Scientist: The target is a rhodanese-related sulfurtransferase from Dysgonomonas: MKPLYVLIMGIALSTSYTMAQSCHKQTITNDSVISTTEQPQYEVIKQLLDEPSTIIIDVRTPEEFNEGHIETSINMPLQTLEDSLLPLKDYKNIVIVCKSGKRAEQAKTLLTLKGFTNVYNAGGWQTLDTELKSKK

The starting nanobody, numbered sequentially along its chain, is: EVQLVESGGGLVQPGGSLTLSCAASGFAVSENITAWYRQAPGKKRELVAGISEIGTLIYMDSVKGRFTISRDNAKNSVYLQMNSLRAEDTAVYYCAAVVTERGRLIMYWGQGTLVTVSS

The two are predicted to dock like this:
């Protein structure tokens, strides 16, 4: 049983989710598990990265990426990310890094609104890189 | 029950301004992704702007600098301030929210409000 990444953060317990006549409903089909807490986030991300269907995308500029990046990550700059979504549809899980997490949150929000469901803001690339190396 | 009710659409001249409102119920706008989309005649519905669960804003390039998305958590409402309107902004505008139900992300839509930019 997993808690998971709670896109359900809120506890909007109120949750009587019957369709109303004034609402148009569209299901984003995925059983995503959401975590936004500090510690469990990296544990979940590390588990996802053991799967071949997980990609790390780095949404910094190409110049920033060329100066240093996580070796297995793919540079997909935020400014042009919307134009490059098709390759991401082949992955089950998308882990996003940037310098500090801000651009990664923007990218996560964009991808979620474009129908991706297992998208994770992993914050700054250097911190994640350190986390990945320290467990080896 | 989740509901999203848009208001504020209308006819406006090019260069004008308009504010759209979206009253939400059944979930908290402070805890869920919310967004505005639009659909122009003959085109696919497209994202315009969004707010993440933690308040991070995104804008599509076509509206950056002209549109501002915001939310009022006390009124459980989302707004789209549209300035410097152009004919290509003519569309039905939809409020949307992403809400998790039973471990699944469900996107809810309002019925839309028409914005016409015409001289």
């Amino acid at each position: 049983m997993k808690p998971l990444y709670v896109l359900i953060m809120g506890i909007a317990l109120s949750t009587s989710y019957t369709m109303a006549q004034s609402c148009h409903k569209q299901t984003i089909t995925n059983d995503s598990v959401i975590s936004t807490t500090e510690q469990p986030q990296y544990e979940v991300i590390k588990q996802l990265l053991d799967e071949p269907s997980t990609i790390i995308i780095d949404v910094r500029t190409p110049e920033e990426f060329n100066e240093g990046h996580i070796e297995t990550s793919i540079n997909m700059p935020l400014q042009t990310l919307e134009d490059s979504l098709l390759p991401l549809k082949d992955y089950k899980n998308i882990v996003i890094v940037c310098k500090s997490g801000k651009r990664a949150e923007q990218a996560k929000t964009l991808l979620t609104l474009k129908g991706f469901t297992n998208v994770y803001n992993a914050g700054g690339w250097q911190t994640l890189d350190t986390e990945l190396k320290s467990k080896k | 029950e989740v509901q999203l009710v848009e208001s504020g659409g209308g006819l406006v001249q090019p260069g004008g301004s308009l504010t759209l409102s979206c009253a939400a119920s059944g979930f908290a706008v402070s805890e869920n992704i919310t967004a505005w989309y639009r659909q122009a005649p003959g085109k696919k519905r497209e994202l315009v702007a969004g707010i993440s669960e933690i308040g991070t804003l995104i804008y599509m390039d076509s509206v950056k600098g002209r549109f501002t998305i915001s939310r009022d958590n006390a009124k459980n409402s989302v707004y789209l301030q549209m300035n410097s309107l152009r004919a290509e902004d003519t569309a039905v505008y939809y409020c949307a929210a992403v809400v998790t139900e039973r471990g699944r992300l469900i996107m809810y839509w309002g019925q839309g409000t028409l914005v016409t930019v015409s001289s």

Colleague: All structures and binding outcomes here are computer predictions, not measurements.

Scientist: What do I106->V and M107->F do in the binder's CDR3?

Colleague: The pair is predicted to be tolerated, with no real change, so the baseline stays. Position 106 trades a faint touch on target T27 and I28 for contact with K25. Position 107 leaves target L113 for Q26 and I28, making a backbone hydrogen bond with Q26. Gains and losses may cancel.

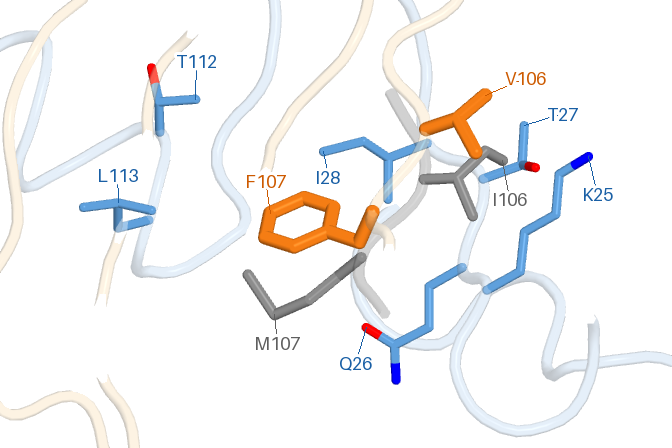
I106->V and M107->F near target K25, Q26, I28 and L113, with old side chains gray, new ones orange and target residues blue. Dashes in these pictures mark polar contacts in a single prediction; a bond that most other predictions lack is treated as absent in the text.

Scientist: And I54->L, in CDR2?

Colleague: That is predicted to be severely damaging. Binder I54 rests against target E105, and with leucine there is no reliable pose. The two side chains are equal in size but branch differently, so shape may matter here.

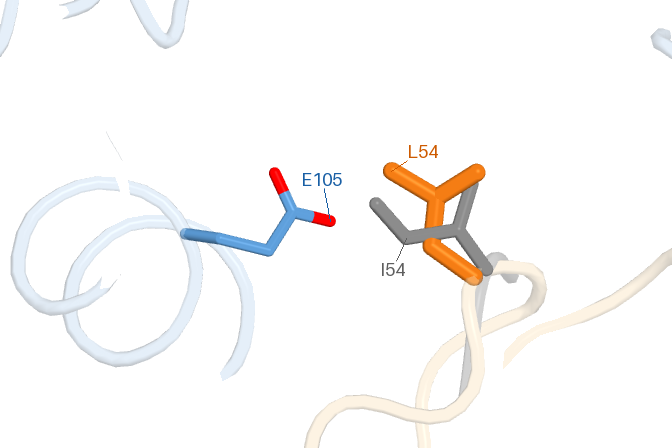
I54->L overlaid on the earlier pose, beside target E105.

Scientist: What about T100->N with M107->F, both in CDR3?

Colleague: This candidate is computed to be favorable and becomes the baseline. Binder T100 grazes target I34, while asparagine has no steady partner. Here F107 keeps methionine's contact with target L113, a plausible match for a nonpolar ring. As the pose shifts, binder I58 also reaches that leucine, and binder L57 loses its backbone hydrogen bond to target Q106. Neither mutation can take sole credit.

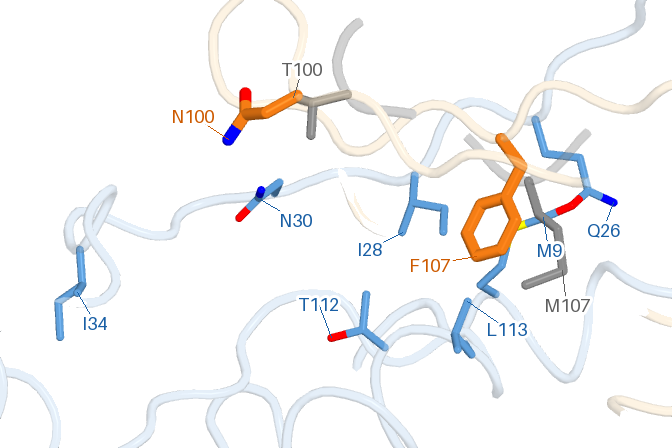
T100->N and M107->F, with target residues including I34, T112 and L113.

Scientist: How do I51->Y and I58->S fare in CDR2?

Colleague: They are computed to be strongly unfavorable, leaving no dependable pose. Binder I51 only brushes target T109, but I58 lies against Q106, T109, L110 and L113 on a target helix. A small, polar serine probably cannot cover that surface.

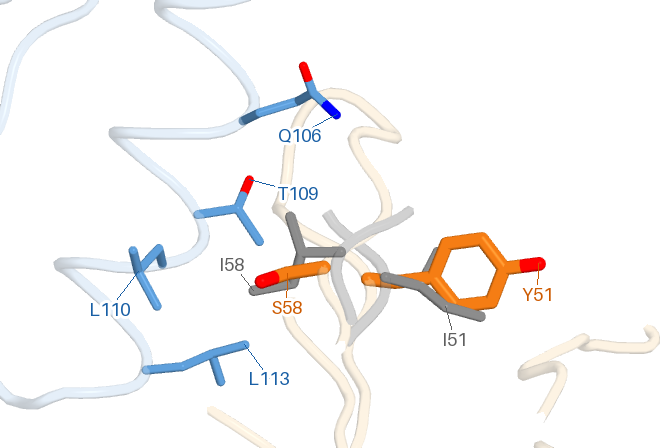
I51->Y and I58->S overlaid on the earlier pose, with target Q106, T109, L110 and L113.

Scientist: Suppose that loop takes E53->Y and I58->D.

Colleague: The combination is predicted to be highly damaging. Replacing binder E53 removes a negative charge near target E105, which could relieve repulsion, but aspartate puts a charge where I58 meets the target's leucines. The binding position is uncertain, so the two effects cannot be separated.

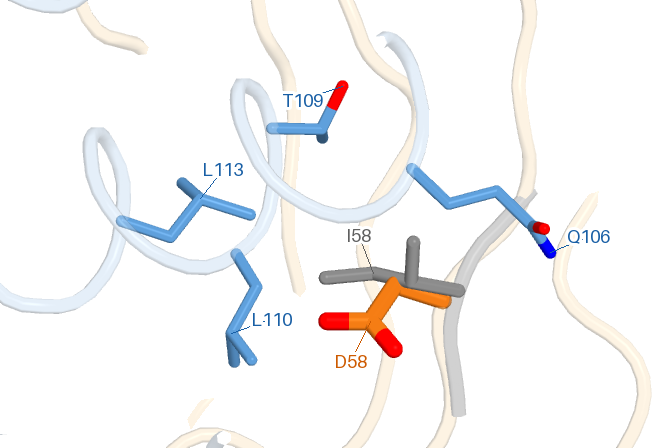
I58->D placed on the earlier pose, facing target Q106, T109, L110 and L113.

Scientist: And G50->V with I58->R, also in CDR2?

Colleague: Those are computed to be very unfavorable, with no convincing pose. Binder G50 just reaches target L113 and may have little room for a side chain. Arginine brings length and charge to the largely nonpolar patch under I58. Either could be responsible.

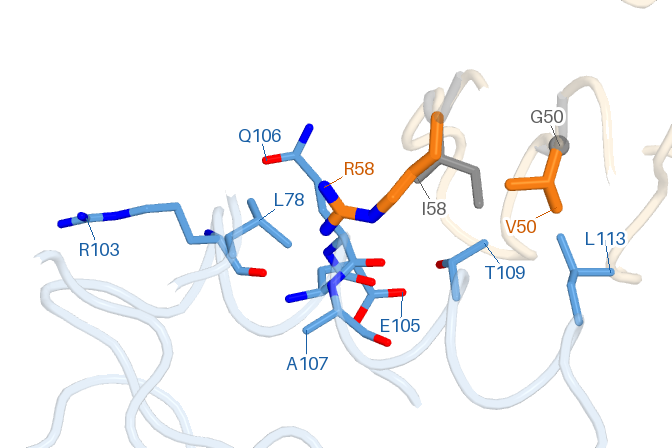
G50->V and I58->R on the earlier pose, near target E105, Q106, T109 and L113.

Scientist: What comes of I51->V in CDR2 plus R104->N in CDR3?

Colleague: They are predicted to be tolerated, without a gain, and are not kept. Either residue at 51 skims target T109. Binder R104 has no stable partner, and asparagine only grazes target Q21, so both positions seem peripheral.

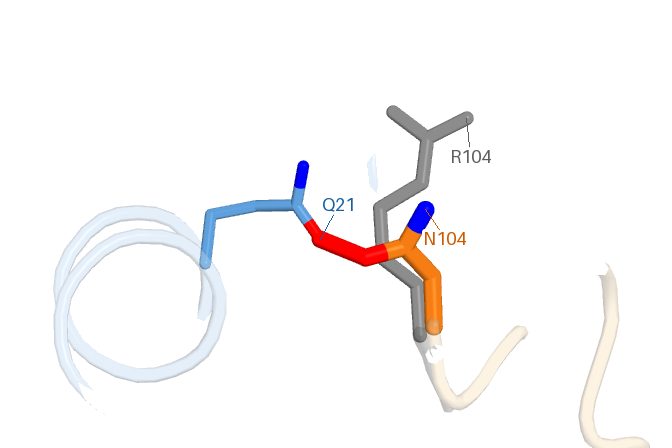
R104->N near target Q21, with the old binder overlaid on the new pose.

Scientist: How about F107->Q and Y108->D in CDR3?

Colleague: This pair is predicted to be damaging. Glutamine hardly reaches target L113, where the phenyl ring sits snugly, and neither residue at 108 makes steady contact. Binder I58 also loses that leucine, although L57 regains its hydrogen bond to target Q106. Reduced nonpolar cover may be the cost, but the added charge could contribute.

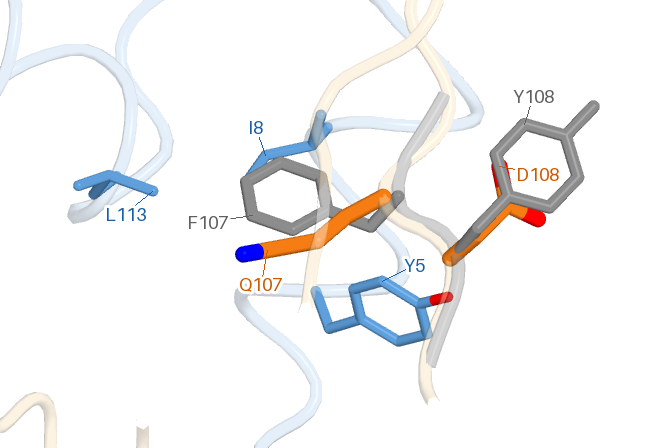
F107->Q and Y108->D in the new pose, with target Y5, I8 and L113.

Scientist: In CDR1, what does I33->S do?

Colleague: It is computed to be sharply unfavorable. Binder I33 nestles against target T112 and L113, and with serine the binder cannot be placed reliably. That suggests this spot needs hydrophobic bulk.

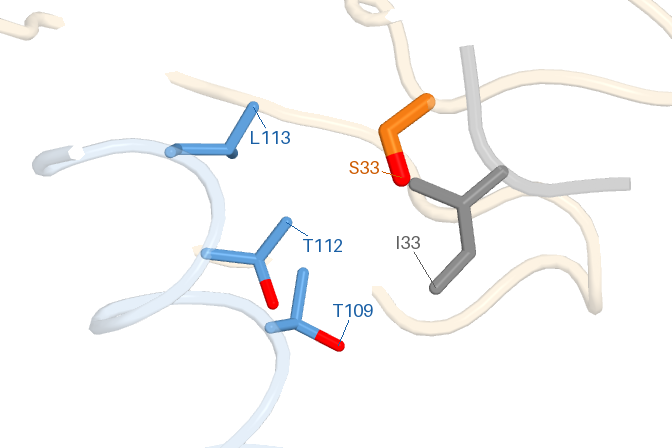
I33->S beside target T109, T112 and L113.

Scientist: And E101->D with F107->V, in CDR3?

Colleague: That candidate is predicted to be damaging. Neither acid at 101 holds a target contact, and the contact between position 107 and target L113 disappears as the binder adopts a different pose. Valine may be too short, though its effect is not isolated.

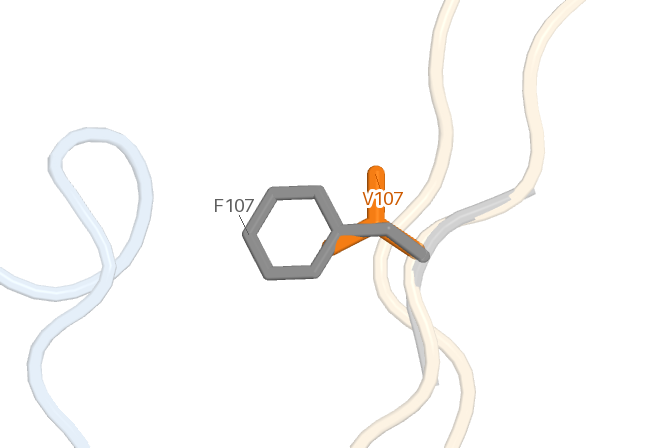
F107->V in the new pose, with no target residue close enough to draw.

Scientist: What about V98->L, in the same loop?

Colleague: It is computed to be unfavorable. Both side chains only skim target T112 and L113, and the shifted pose even adds contact between binder M60 and target E82. The contacts do not explain this loss.

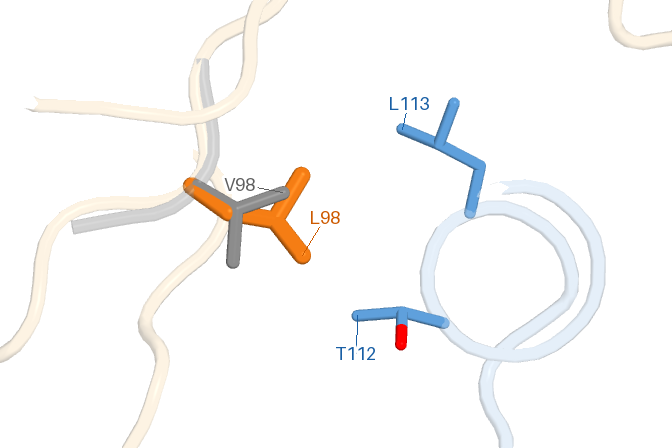
V98->L in the new pose, near target T112 and L113.

Scientist: What does I58->S do alone?

Colleague: By itself it is predicted to be severely damaging. Isoleucine's contacts along the target helix, from Q106 to L113, give way to an uncertain pose. So this mutation suffices for a large loss without I51->Y, probably because it removes nonpolar packing.

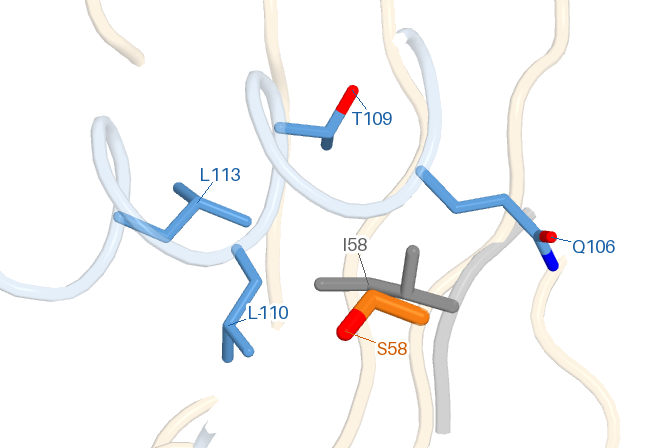
I58->S overlaid on the earlier pose, against target Q106, T109, L110 and L113.

Scientist: And S52->Y together with I58->K, in CDR2?

Colleague: They are computed to be strongly unfavorable, and no trustworthy pose emerges. Binder S52 sits against target T109, where tyrosine may be too bulky. Lysine, like aspartate and arginine, would bring charge to the leucine-lined surface under position 58.

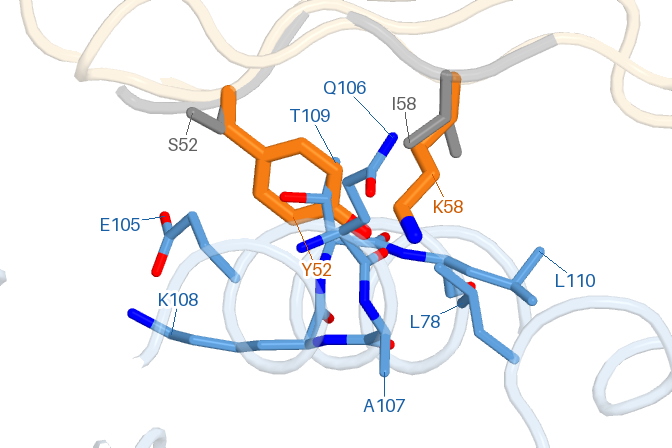
S52->Y and I58->K on the earlier pose, near target E105, Q106, T109 and L110.

Scientist: How does I54->V compare with the baseline?

Colleague: Valine is predicted to be tolerated, about level with isoleucine, and is not adopted. It keeps the contact with target E105. Both residues branch at the beta carbon, unlike leucine, which may explain the different outcomes here.

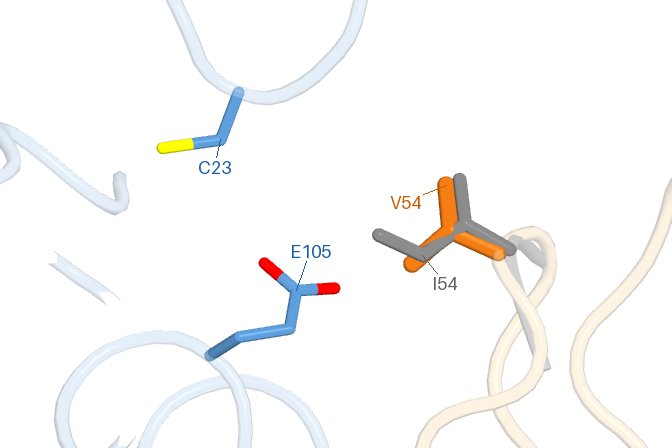
I54->V in the new pose, with target C23 and E105.

Scientist: What of R104->L and F107->Y in CDR3?

Colleague: The pair is computed to be neutral, so the baseline stands. Position 104 still has no lasting contact. Tyrosine exchanges packing against target L113 for a hydrogen bond to the backbone of target T112, perhaps an even trade.

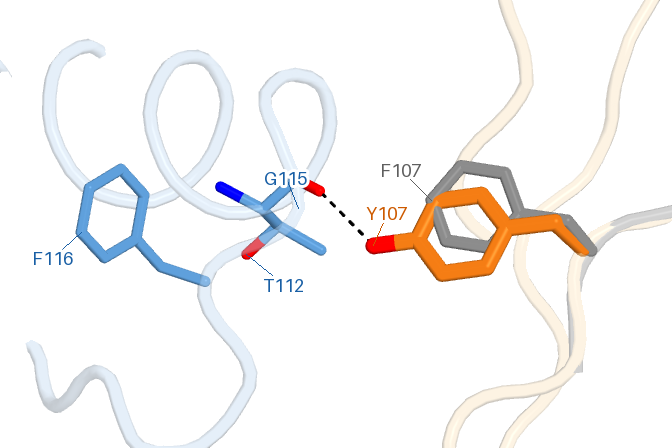
F107->Y in the new pose, beside target T112, G115 and F116.

Scientist: And I33->V, in CDR1?

Colleague: That is predicted to be damaging, though less so than serine. Valine retains target L113 but loses T112, suggesting that isoleucine's extra carbon helps span the two.

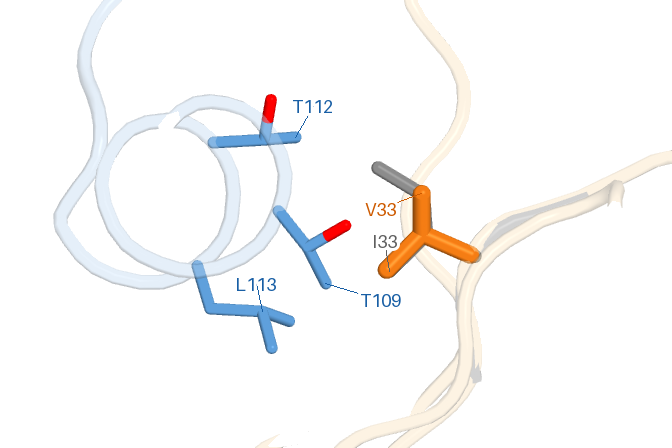
I33->V in the new pose, near target T109, T112 and L113.

Scientist: What happens with L105->Q in CDR3?

Colleague: It is predicted to be advantageous and joins the baseline. Leucine leans on target T117, whereas glutamine lightly touches T112, F116 and T117. In the shifted pose, binder M60 gains target E82 and binder I58 loses target L113. A polar side chain may suit a partly exposed edge, but the contacts give no clear reason.

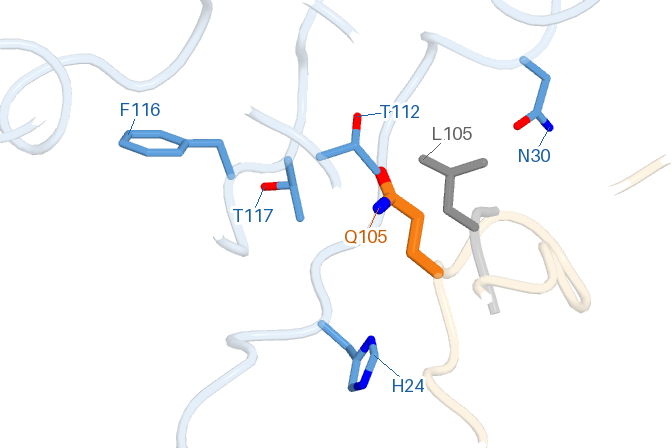
L105->Q, with target residues including T112, F116 and T117.

Scientist: And S52->N with I58->V, in CDR2?

Colleague: Together they are computed to be favorable, and both are kept. Where serine simply rests against target T109, asparagine's amide hydrogen-bonds to both E105 and T109. Valine stays against target T109 and L110 but gives up packing with Q106, and binder M60 loses target E82. The new bonds may drive the gain while valine preserves nonpolar contact, but neither mutation is tested alone.

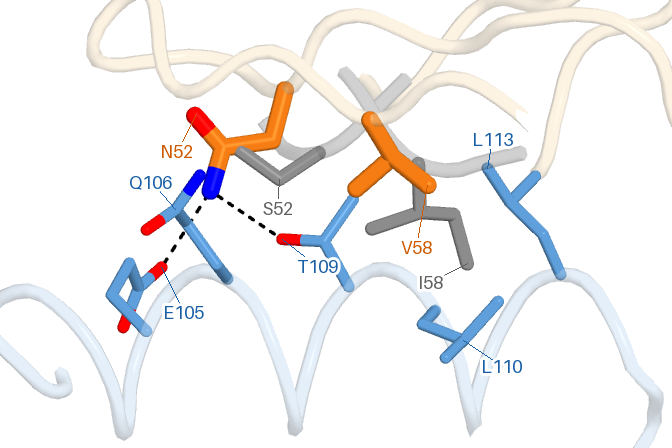
S52->N and I58->V, with target E105, Q106, T109, L110 and L113.

Scientist: Which design is best overall?

Colleague: The one carrying S52->N, I58->V, T100->N, L105->Q and M107->F. It is predicted to bind far better than the start, with a confidently modelled interface: EVQLVESGGGLVQPGGSLTLSCAASGFAVSENITAWYRQAPGKKRELVAGINEIGTLVYMDSVKGRFTISRDNAKNSVYLQMNSLRAEDTAVYYCAAVVNERGRQIFYWGQGTLVTVSS

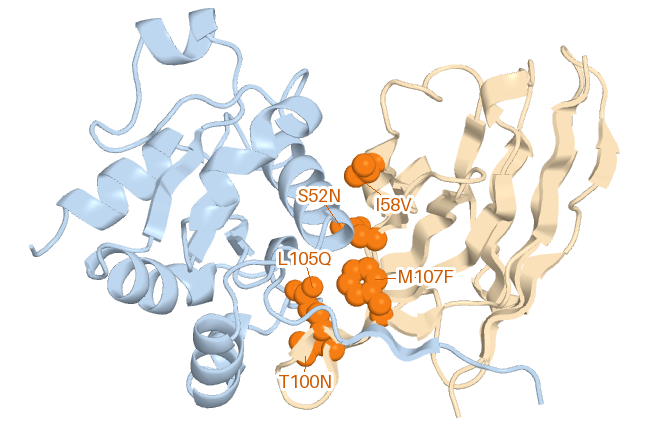
The final complex, with the target pale blue, the binder pale orange and the mutated side chains as orange spheres.

Scientist: So what does this target want from a binder?

Colleague: The predictions favor nonpolar cover along the target helix from T109 to L113. Binder I33, A35 and L47 gather around target L113, while binder V58 and M60 cover target L110. Hydrogen bonds flank this patch: binder Y37 to the backbone of target L113, the backbone of binder L57 to target Q106, and binder N52 to target E105 and T109.

In the binder, they favor isoleucine at 33, isoleucine or valine at 54, asparagine at 52 paired with valine at 58, and glutamine over leucine at 105. Candidates with an aromatic residue at 107 fare better than those with glutamine or valine, although each carries another mutation and F107 is not among the final design's main contacts. The predictions argue against shrinking 33, placing leucine at 54 or 98, or putting serine or a charge at 58.